Q: What is the target?

A: It is a RyR domain-containing protein from Lysinibacillus, possibly just one domain of it. The binder is a 75-residue minibinder. Every structure here, and every gain, loss or tie in binding, is computed rather than measured.

Q: These are the starting sequences.

Target: MNIELIAKICNNVTYEYCRSQCDFSEIIWDLVPDWQKETVINLVNFTLKNERTPEEMHEYWMAQMLEGGWVYGHIKDADLKTHPCIKQYEELQEYQRTKYKLIKAVVNSLF

Binder: QTFVDFIARRPEPGDYERFKAFLVALVRRRRARLRRNGTARAARALRANVEMYLALGARKYGLPRLSYDELVRLA

Computed backbone of the complex, before any changes:
Amino acid sequence: MNIELIAKICNNVTYEYCRSQCDFSEIIWDLVPDWQKETVINLVNFTLKNERTPEEMHEYWMAQMLEGGWVYGHIKDADLKTHPCIKQYEELQEYQRTKYKLIKAVVNSLF
Amino acid sequence: QTFVDFIARRPEPGDYERFKAFLVALVRRRRARLRRNGTARAARALRANVEMYLALGARKYGLPRLSYDELVRLA
């Protein structure tokens, strides 16, 4: 099983889902910077290894971002290292929480 | 590096104290960096970043949240 392929599928599914919710801040996999690809690959691996809740997946993703120096900001900005999802899971909008449910469904279906 | 490990694994005895020591060391290092070439924006970002570390740690270990100012006193 190719983890990178699973991560690509997860990224591009969430890309299309976010666009359907008028969030155009995501990038298709082929254009995603290597550090961000690694973040997705690590999240997929984290999800594969154990039964994980969407909240646990969010906390794991946040841990990676926090180690990179990222903080909350209304706008995703790689220069300022701000991201609107760097907040507690229960403070996320429903569509933002749904991204983790989609990733989990892809991982569970393909692995 | 080690923060992701704390979040990803099941808590073990002594992990809270190791986590606290990790945060003290991180604050010490990053504040030293700020003294050399920091800005007001960088200082606010450090505080915000560490405050989220503290929130995640409190949830993970089921313990009262330490404050940023307490960490600074220990560093």

Where do they meet?

A: The binder's first and third helices lie against a target helix carrying Glu55, Glu59, Tyr60, Met62, Ala63, Leu66 and Glu67. Nearby are the target's Phe46 and Glu90, and loops bearing Gly69 to Val71 and Leu80 to Gln88.

Q: What is the expected outcome with glutamate in place of the binder's Gln1 and serine in place of Ala8?

A: Binding is likely comparable to the starting design's, so neither mutation is kept. Position 1 makes no steady contact either way. Ala8, in the first helix, packs against the target's Phe46 and Tyr60, while the more polar serine only grazes them and Arg52.

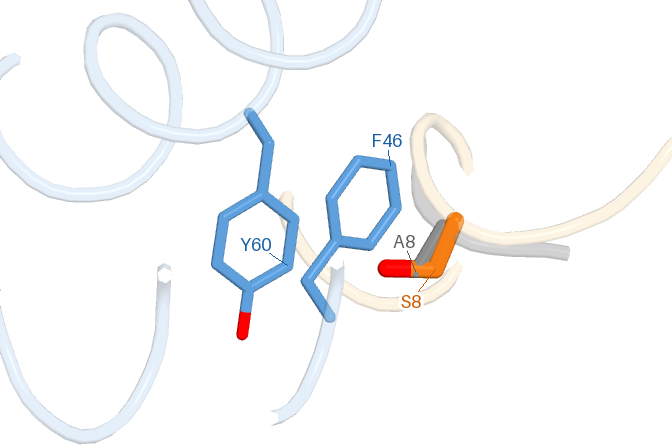
Serine in place of Ala8 near the target's Phe46 and Tyr60, with the old side chain gray, the new one orange and target residues blue. In every panel, a dashed line is a polar contact in that particular model; some don't hold up in repeat predictions, and the text doesn't count them.

Q: Is predicted binding better with glycine in place of Leu56?

A: No, it's far worse. Leu56, in the third helix, rests on the target's Glu59 and Met62, and the mutant has no reliable docked position. Glycine removes that packing and tends to destabilize helices, and either could contribute.

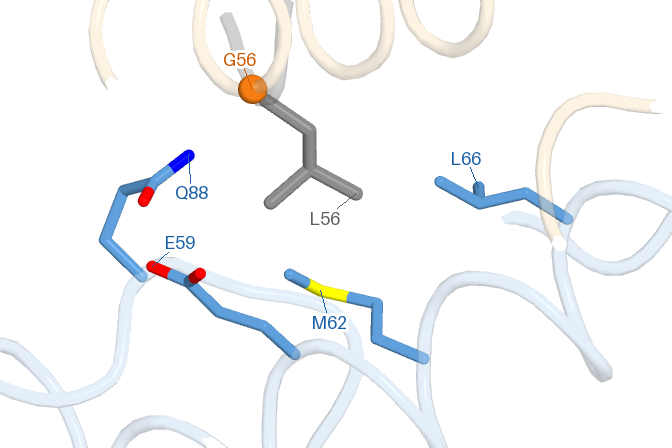
Glycine in place of Leu56, with the target's Glu59, Met62, Leu66 and Gln88.

Q: With methionine in place of Ala45 and isoleucine in place of Arg59, is modelled binding stronger or weaker?

A: Much weaker. Both sit in the third helix. Methionine packs on the target's Val71, which alanine only brushes, but isoleucine gives up arginine's salt bridges to the target's Glu55, Glu59 and Glu90. The mutations come together, so neither can be blamed alone.

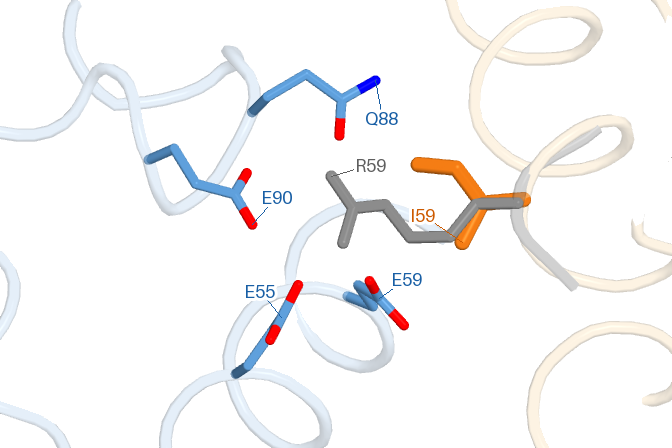
Isoleucine in place of Arg59, with the target's Glu55, Glu59, Gln88 and Glu90.

Q: Is predicted binding preserved with arginine in place of Ala45?

A: Preserved and improved, making this the best design so far. Where alanine only skims the target's Val71, arginine hydrogen-bonds to the backbone of the target's Gly69 and Leu80. Its length and hydrogen-bond donors probably suit these loops, whose backbone carbonyls can act as acceptors.

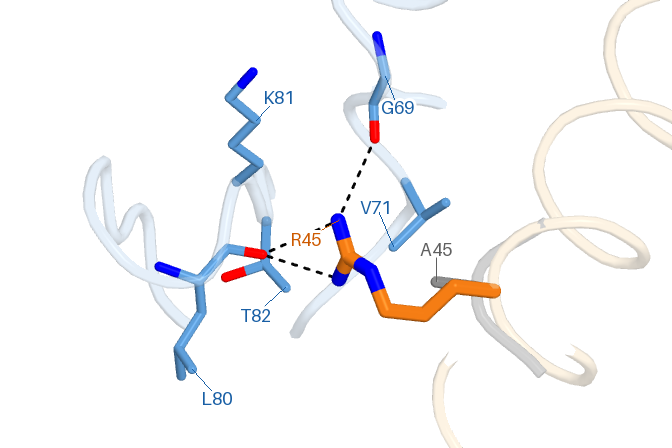
Arginine in place of Ala45, with the target's Gly69, Val71, Leu80 and Lys81.

Q: Where does isoleucine in place of that Arg45 stand against the best design so far?

A: Behind it in predicted binding, so arginine stays. Isoleucine cannot make those hydrogen bonds and hardly reaches the target's Val71. The binder's Asn49 also loses its bond to the target's Trp70 backbone, suggesting that arginine helps seat its neighbor.

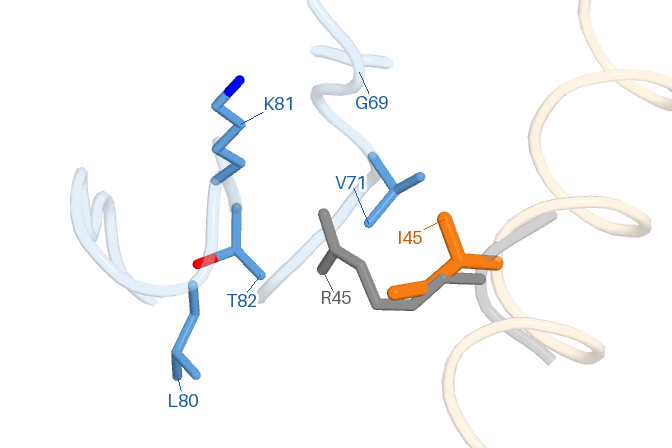
Isoleucine in place of Arg45, with the target's Gly69, Val71 and Leu80.

Q: What is expected with aspartate in place of Ala8 and tyrosine in place of Arg45?

A: Binding is likely to be severely impaired. Aspartate forms salt bridges with the target's Lys49 and Arg52 but abandons the packing on Phe46 and Tyr60. Tyrosine lies against the target's Val71 and Thr82 without arginine's backbone bonds. The new contacts apparently fail to cover the combined losses.

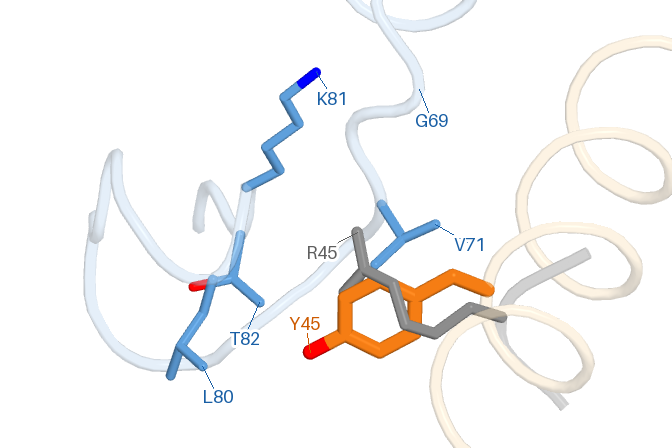
Tyrosine in place of Arg45, with the target's Gly69, Val71, Leu80 and Thr82.

Q: Is predicted binding better with methionine in place of Tyr53 and asparagine in place of Leu56?

A: Better, yes, and both join Arg45 in the best design so far. Methionine, in the third helix, keeps tyrosine's packing on the target's Leu66 but drops its hydrogen bond to that residue's backbone. Asparagine only grazes the target's Glu59 and Met62, where leucine packs. The contacts don't explain the gain, though flexible methionine may fit Leu66 more comfortably.

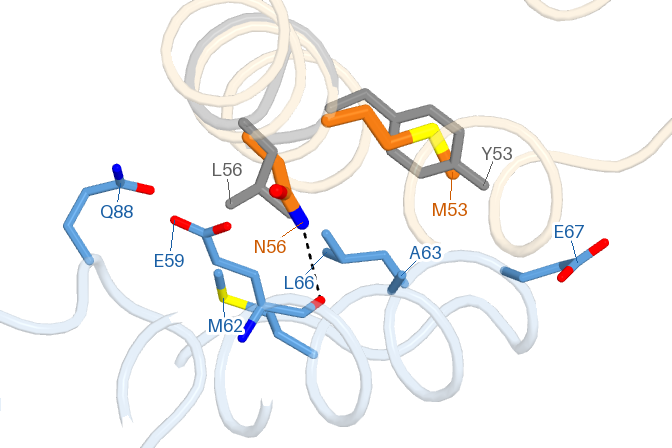
Methionine in place of Tyr53 and asparagine in place of Leu56, with the target's Glu59, Met62 and Leu66.

Q: With tyrosine in place of Ala8 and glutamate in place of Arg59, is modelled binding stronger or weaker?

A: Far weaker. Tyrosine still packs on the target's Phe46 and Tyr60 and adds a bond to the Tyr60 backbone, but the binder's Ile7 loses its packing. The new glutamate forfeits arginine's salt bridges and finds no steady partner. Repulsion from the target's glutamates and crowding by tyrosine are both plausible causes.

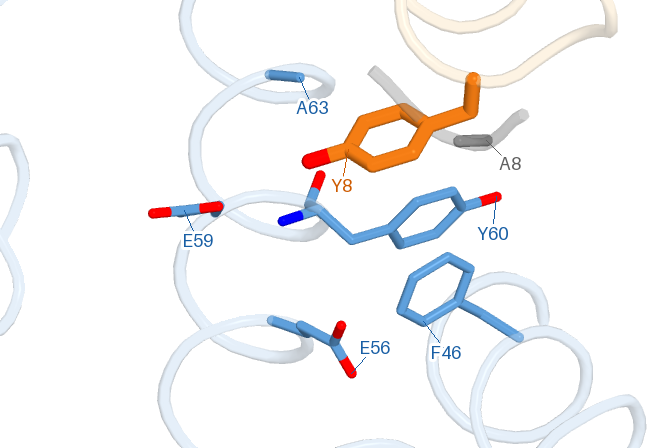
Tyrosine in place of Ala8, with the target's Phe46, Glu59, Tyr60 and Ala63.

Q: Is predicted binding preserved with methionine in place of Arg45 and aspartate in place of Asn49?

A: No, it's sharply reduced, and no convincing complex emerges. Arg45 bonds to the target's backbone at Gly69 and Leu80, and Asn49, a helical turn away, at Leu66 and Trp70. Neither new side chain normally donates hydrogen bonds, and aspartate may be repelled by backbone carbonyls.

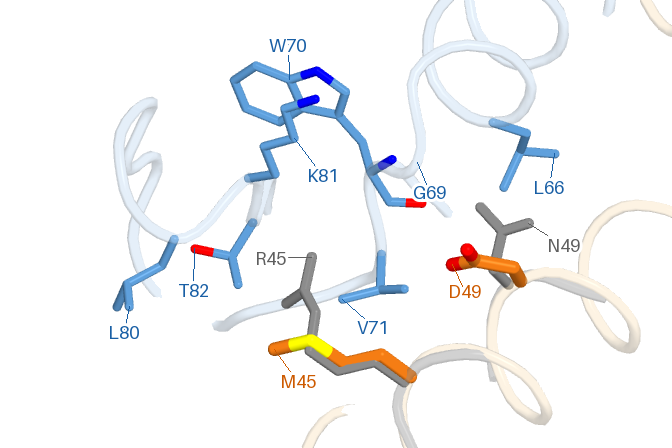
Methionine in place of Arg45 and aspartate in place of Asn49, laid onto the earlier pose beside the target's Leu66, Gly69, Trp70 and Leu80.

Q: Where does the mutant with leucine in place of Asn56 and lysine in place of the binder's Leu63 stand?

A: Ahead in predicted binding, so it becomes the best design so far. Leucine restores the packing on the target's Glu59 and Met62 that asparagine lacks. The binder's position 63 lies in a loop and has no steady contact before or after. Packing is the visible explanation, but lysine's charge could also help near this acidic surface.

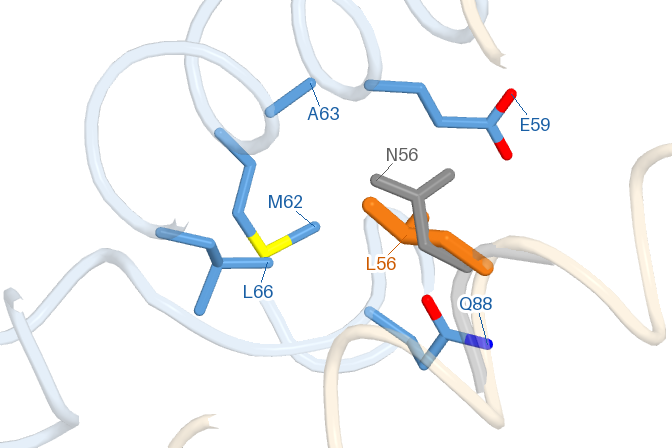
Leucine in place of Asn56, with the target's Glu59, Met62 and Leu66.

Q: What is expected with serine in place of Arg45 and leucine in place of Asn49?

A: Binding is likely to be badly impaired. The bonds to the target's Leu66, Gly69, Trp70 and Leu80 vanish, neither new residue holds a steady contact, and the binder shifts position. Serine is probably too short and leucine has no polar group, which suggests that the original pair helps locate the binder.

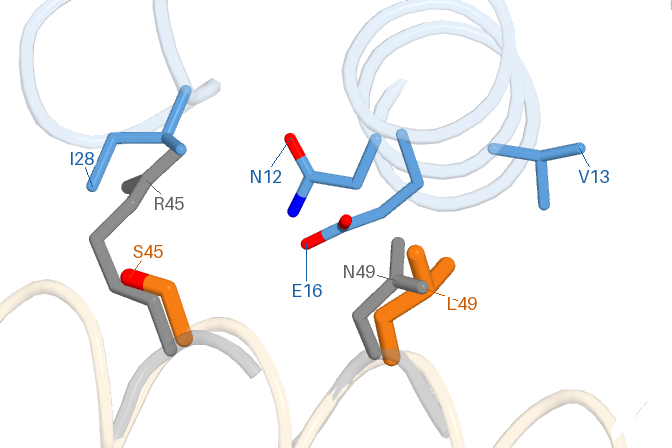
Serine in place of Arg45 and leucine in place of Asn49, with the old binder laid onto the new pose and the target's Asn12, Val13, Glu16 and Ile28.

Q: Is predicted binding better with leucine in place of Arg59?

A: Not better; about unchanged, and arginine stays. The salt bridges to the target's Glu55 and Glu90 disappear, leaving only glancing contacts. They seem dispensable here, perhaps because water competes for those charges. Their loss alone is therefore a doubtful explanation for the earlier isoleucine and glutamate mutants, each of which carries a second mutation.

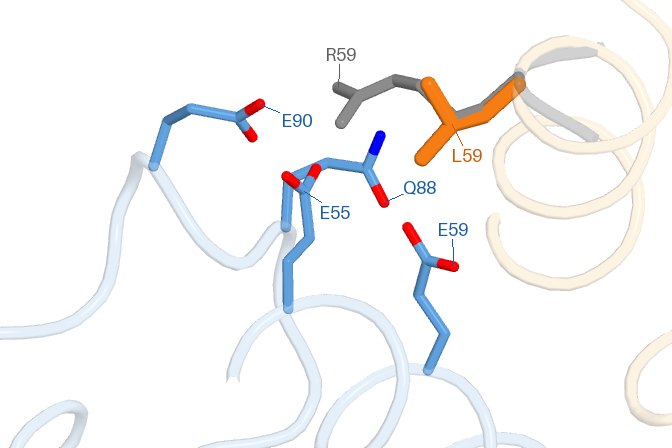
Leucine in place of Arg59, with the target's Glu55, Glu59, Gln88 and Glu90.

Q: With tryptophan in place of Met52 and arginine in place of Leu56, is modelled binding stronger or weaker?

A: Much weaker. Met52, in the third helix, nestles among the target's Met62, Leu66, Ile86 and Lys87, and tryptophan swaps Ile86 for Gln88. Arginine trades leucine's packing for a salt bridge to the target's Glu59. The binder's Arg45 loses its bond to the target's Gly69, and Ala48 leaves the target's Val71, so the added bulk may displace the helix.

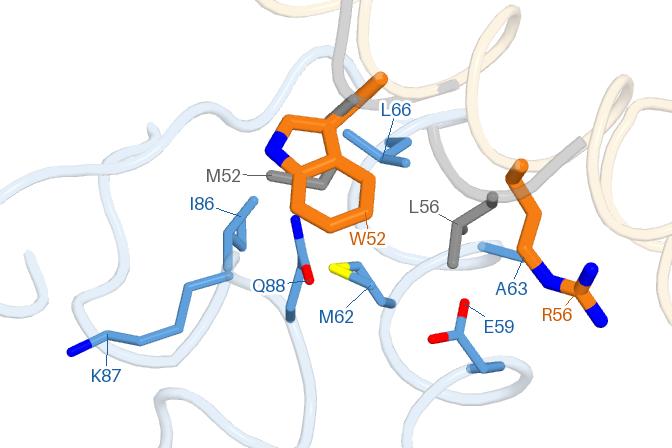
Tryptophan in place of Met52 and arginine in place of Leu56, with the target's Glu59, Met62, Leu66, Ile86 and Lys87.

Q: Is predicted binding preserved with isoleucine in place of Val4 and methionine in place of Leu56?

A: Yes, essentially preserved, though neither is kept. Isoleucine, in the first helix, covers the target's Tyr60, Ala63, Gln64 and Glu67 as valine does. Methionine likewise takes over leucine's packing on the target's Glu59 and Met62.

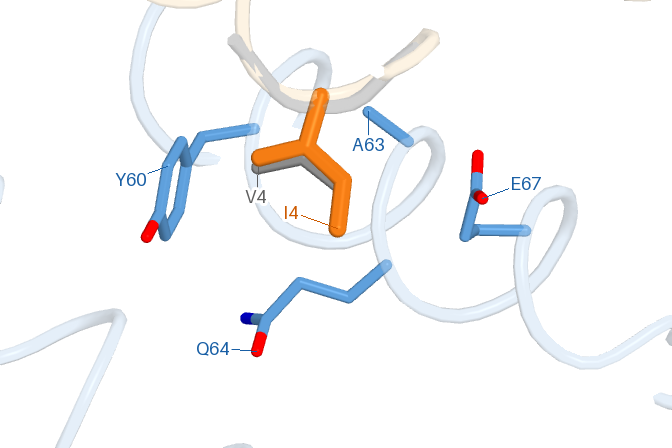
Isoleucine in place of Val4, with the target's Tyr60, Ala63, Gln64 and Glu67.

Q: Where does isoleucine in place of Val4 stand on its own?

A: Level with the best design so far in predicted binding, so valine stays. The extra carbon reaches no new partner. This also suggests that the preceding methionine is roughly neutral itself.

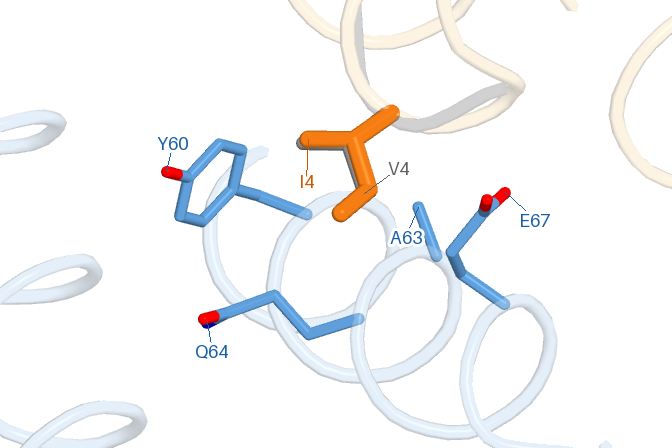
The single mutation, isoleucine in place of Val4, beside the target's Tyr60, Ala63, Gln64 and Glu67.

Q: What is expected with glutamine in place of Asn49 and phenylalanine in place of Met52?

A: Binding is likely to fall steeply. The longer glutamine keeps the bond to the target's Leu66 backbone but misses Trp70. Phenylalanine touches the same residues as methionine, yet the binder's Ala48 again leaves the target's Val71. Either larger side chain could be spoiling a close fit.

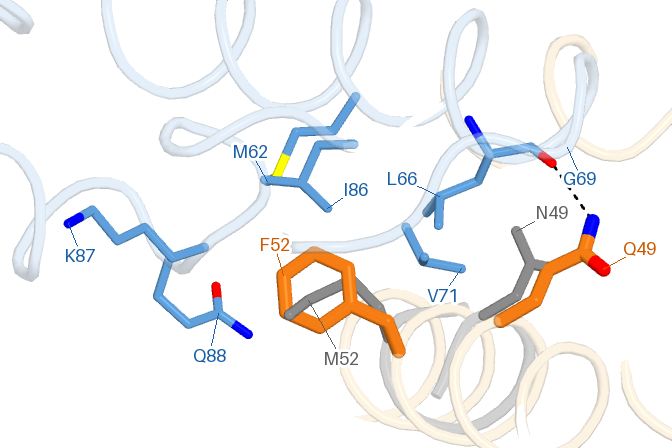
Glutamine in place of Asn49 and phenylalanine in place of Met52, with the target's Met62, Leu66, Val71, Ile86 and Lys87.

Q: Is predicted binding better with phenylalanine in place of Arg30 and asparagine in place of Met53?

A: No, it's far worse, with no dependable binding arrangement. Arg30, in the second helix, only skims the target's Glu67, whereas Met53 packs on the target's Leu66. A short polar residue probably covers that leucine poorly, though phenylalanine may also disturb the binder.

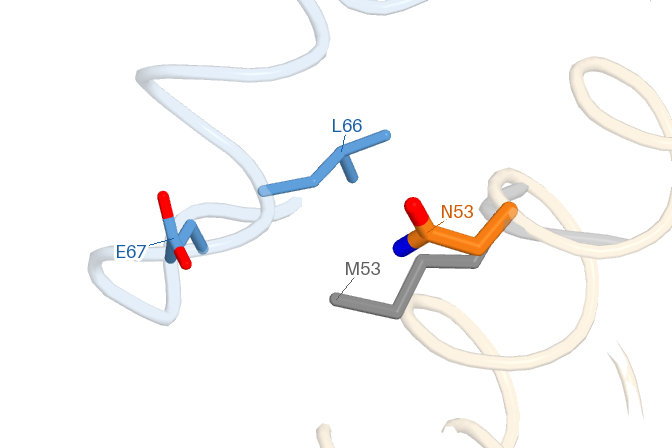
Asparagine in place of Met53, laid onto the earlier pose beside the target's Leu66 and Glu67.

Q: Which design is best overall?

A: The one with arginine in place of Ala45, methionine in place of Tyr53 and lysine in place of Leu63. It is predicted to bind far better than the starting design, with a confidently modelled interface.

Final binder: QTFVDFIARRPEPGDYERFKAFLVALVRRRRARLRRNGTARAARRLRANVEMMLALGARKYGKPRLSYDELVRLA

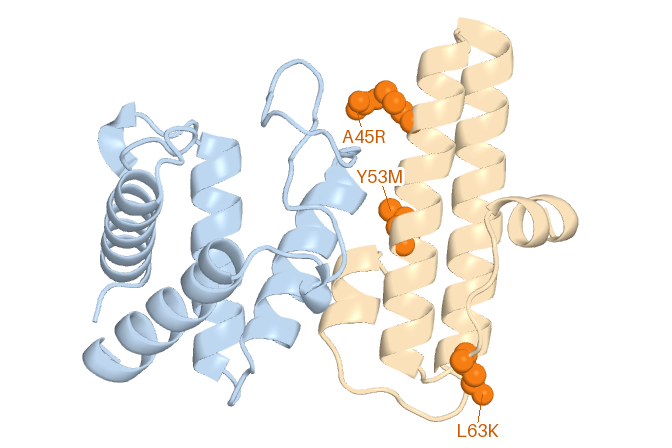
The final complex, with the target pale blue, the binder pale orange and side chains that differ from the start as orange spheres.

Q: What does this target want from a binder?

A: The predictions favor hydrogen-bonding side chains facing its exposed backbone: Arg45 for the target's Gly69 and Leu80, and Asn49 for its Leu66 and Trp70. Beside them, they favor medium-sized nonpolar residues over the target's Met62 and Leu66, with methionine at binder positions 52 and 53 and leucine or methionine at 56. In the first helix, Phe3, Val4, Ile7 and Ala8 cover the surface around the target's Tyr60 and Ala63, and isoleucine serves equally at position 4. The binder's Arg59 pairs with target glutamates, but leucine does about as well.

They disfavor glycine at 56 and isoleucine in place of Arg45. Other warnings are less certain because they come from paired mutations: replacing Asn49, aromatic rings at 52, asparagine at 53, arginine at 56, isoleucine or glutamate at 59, and aspartate or tyrosine at 8.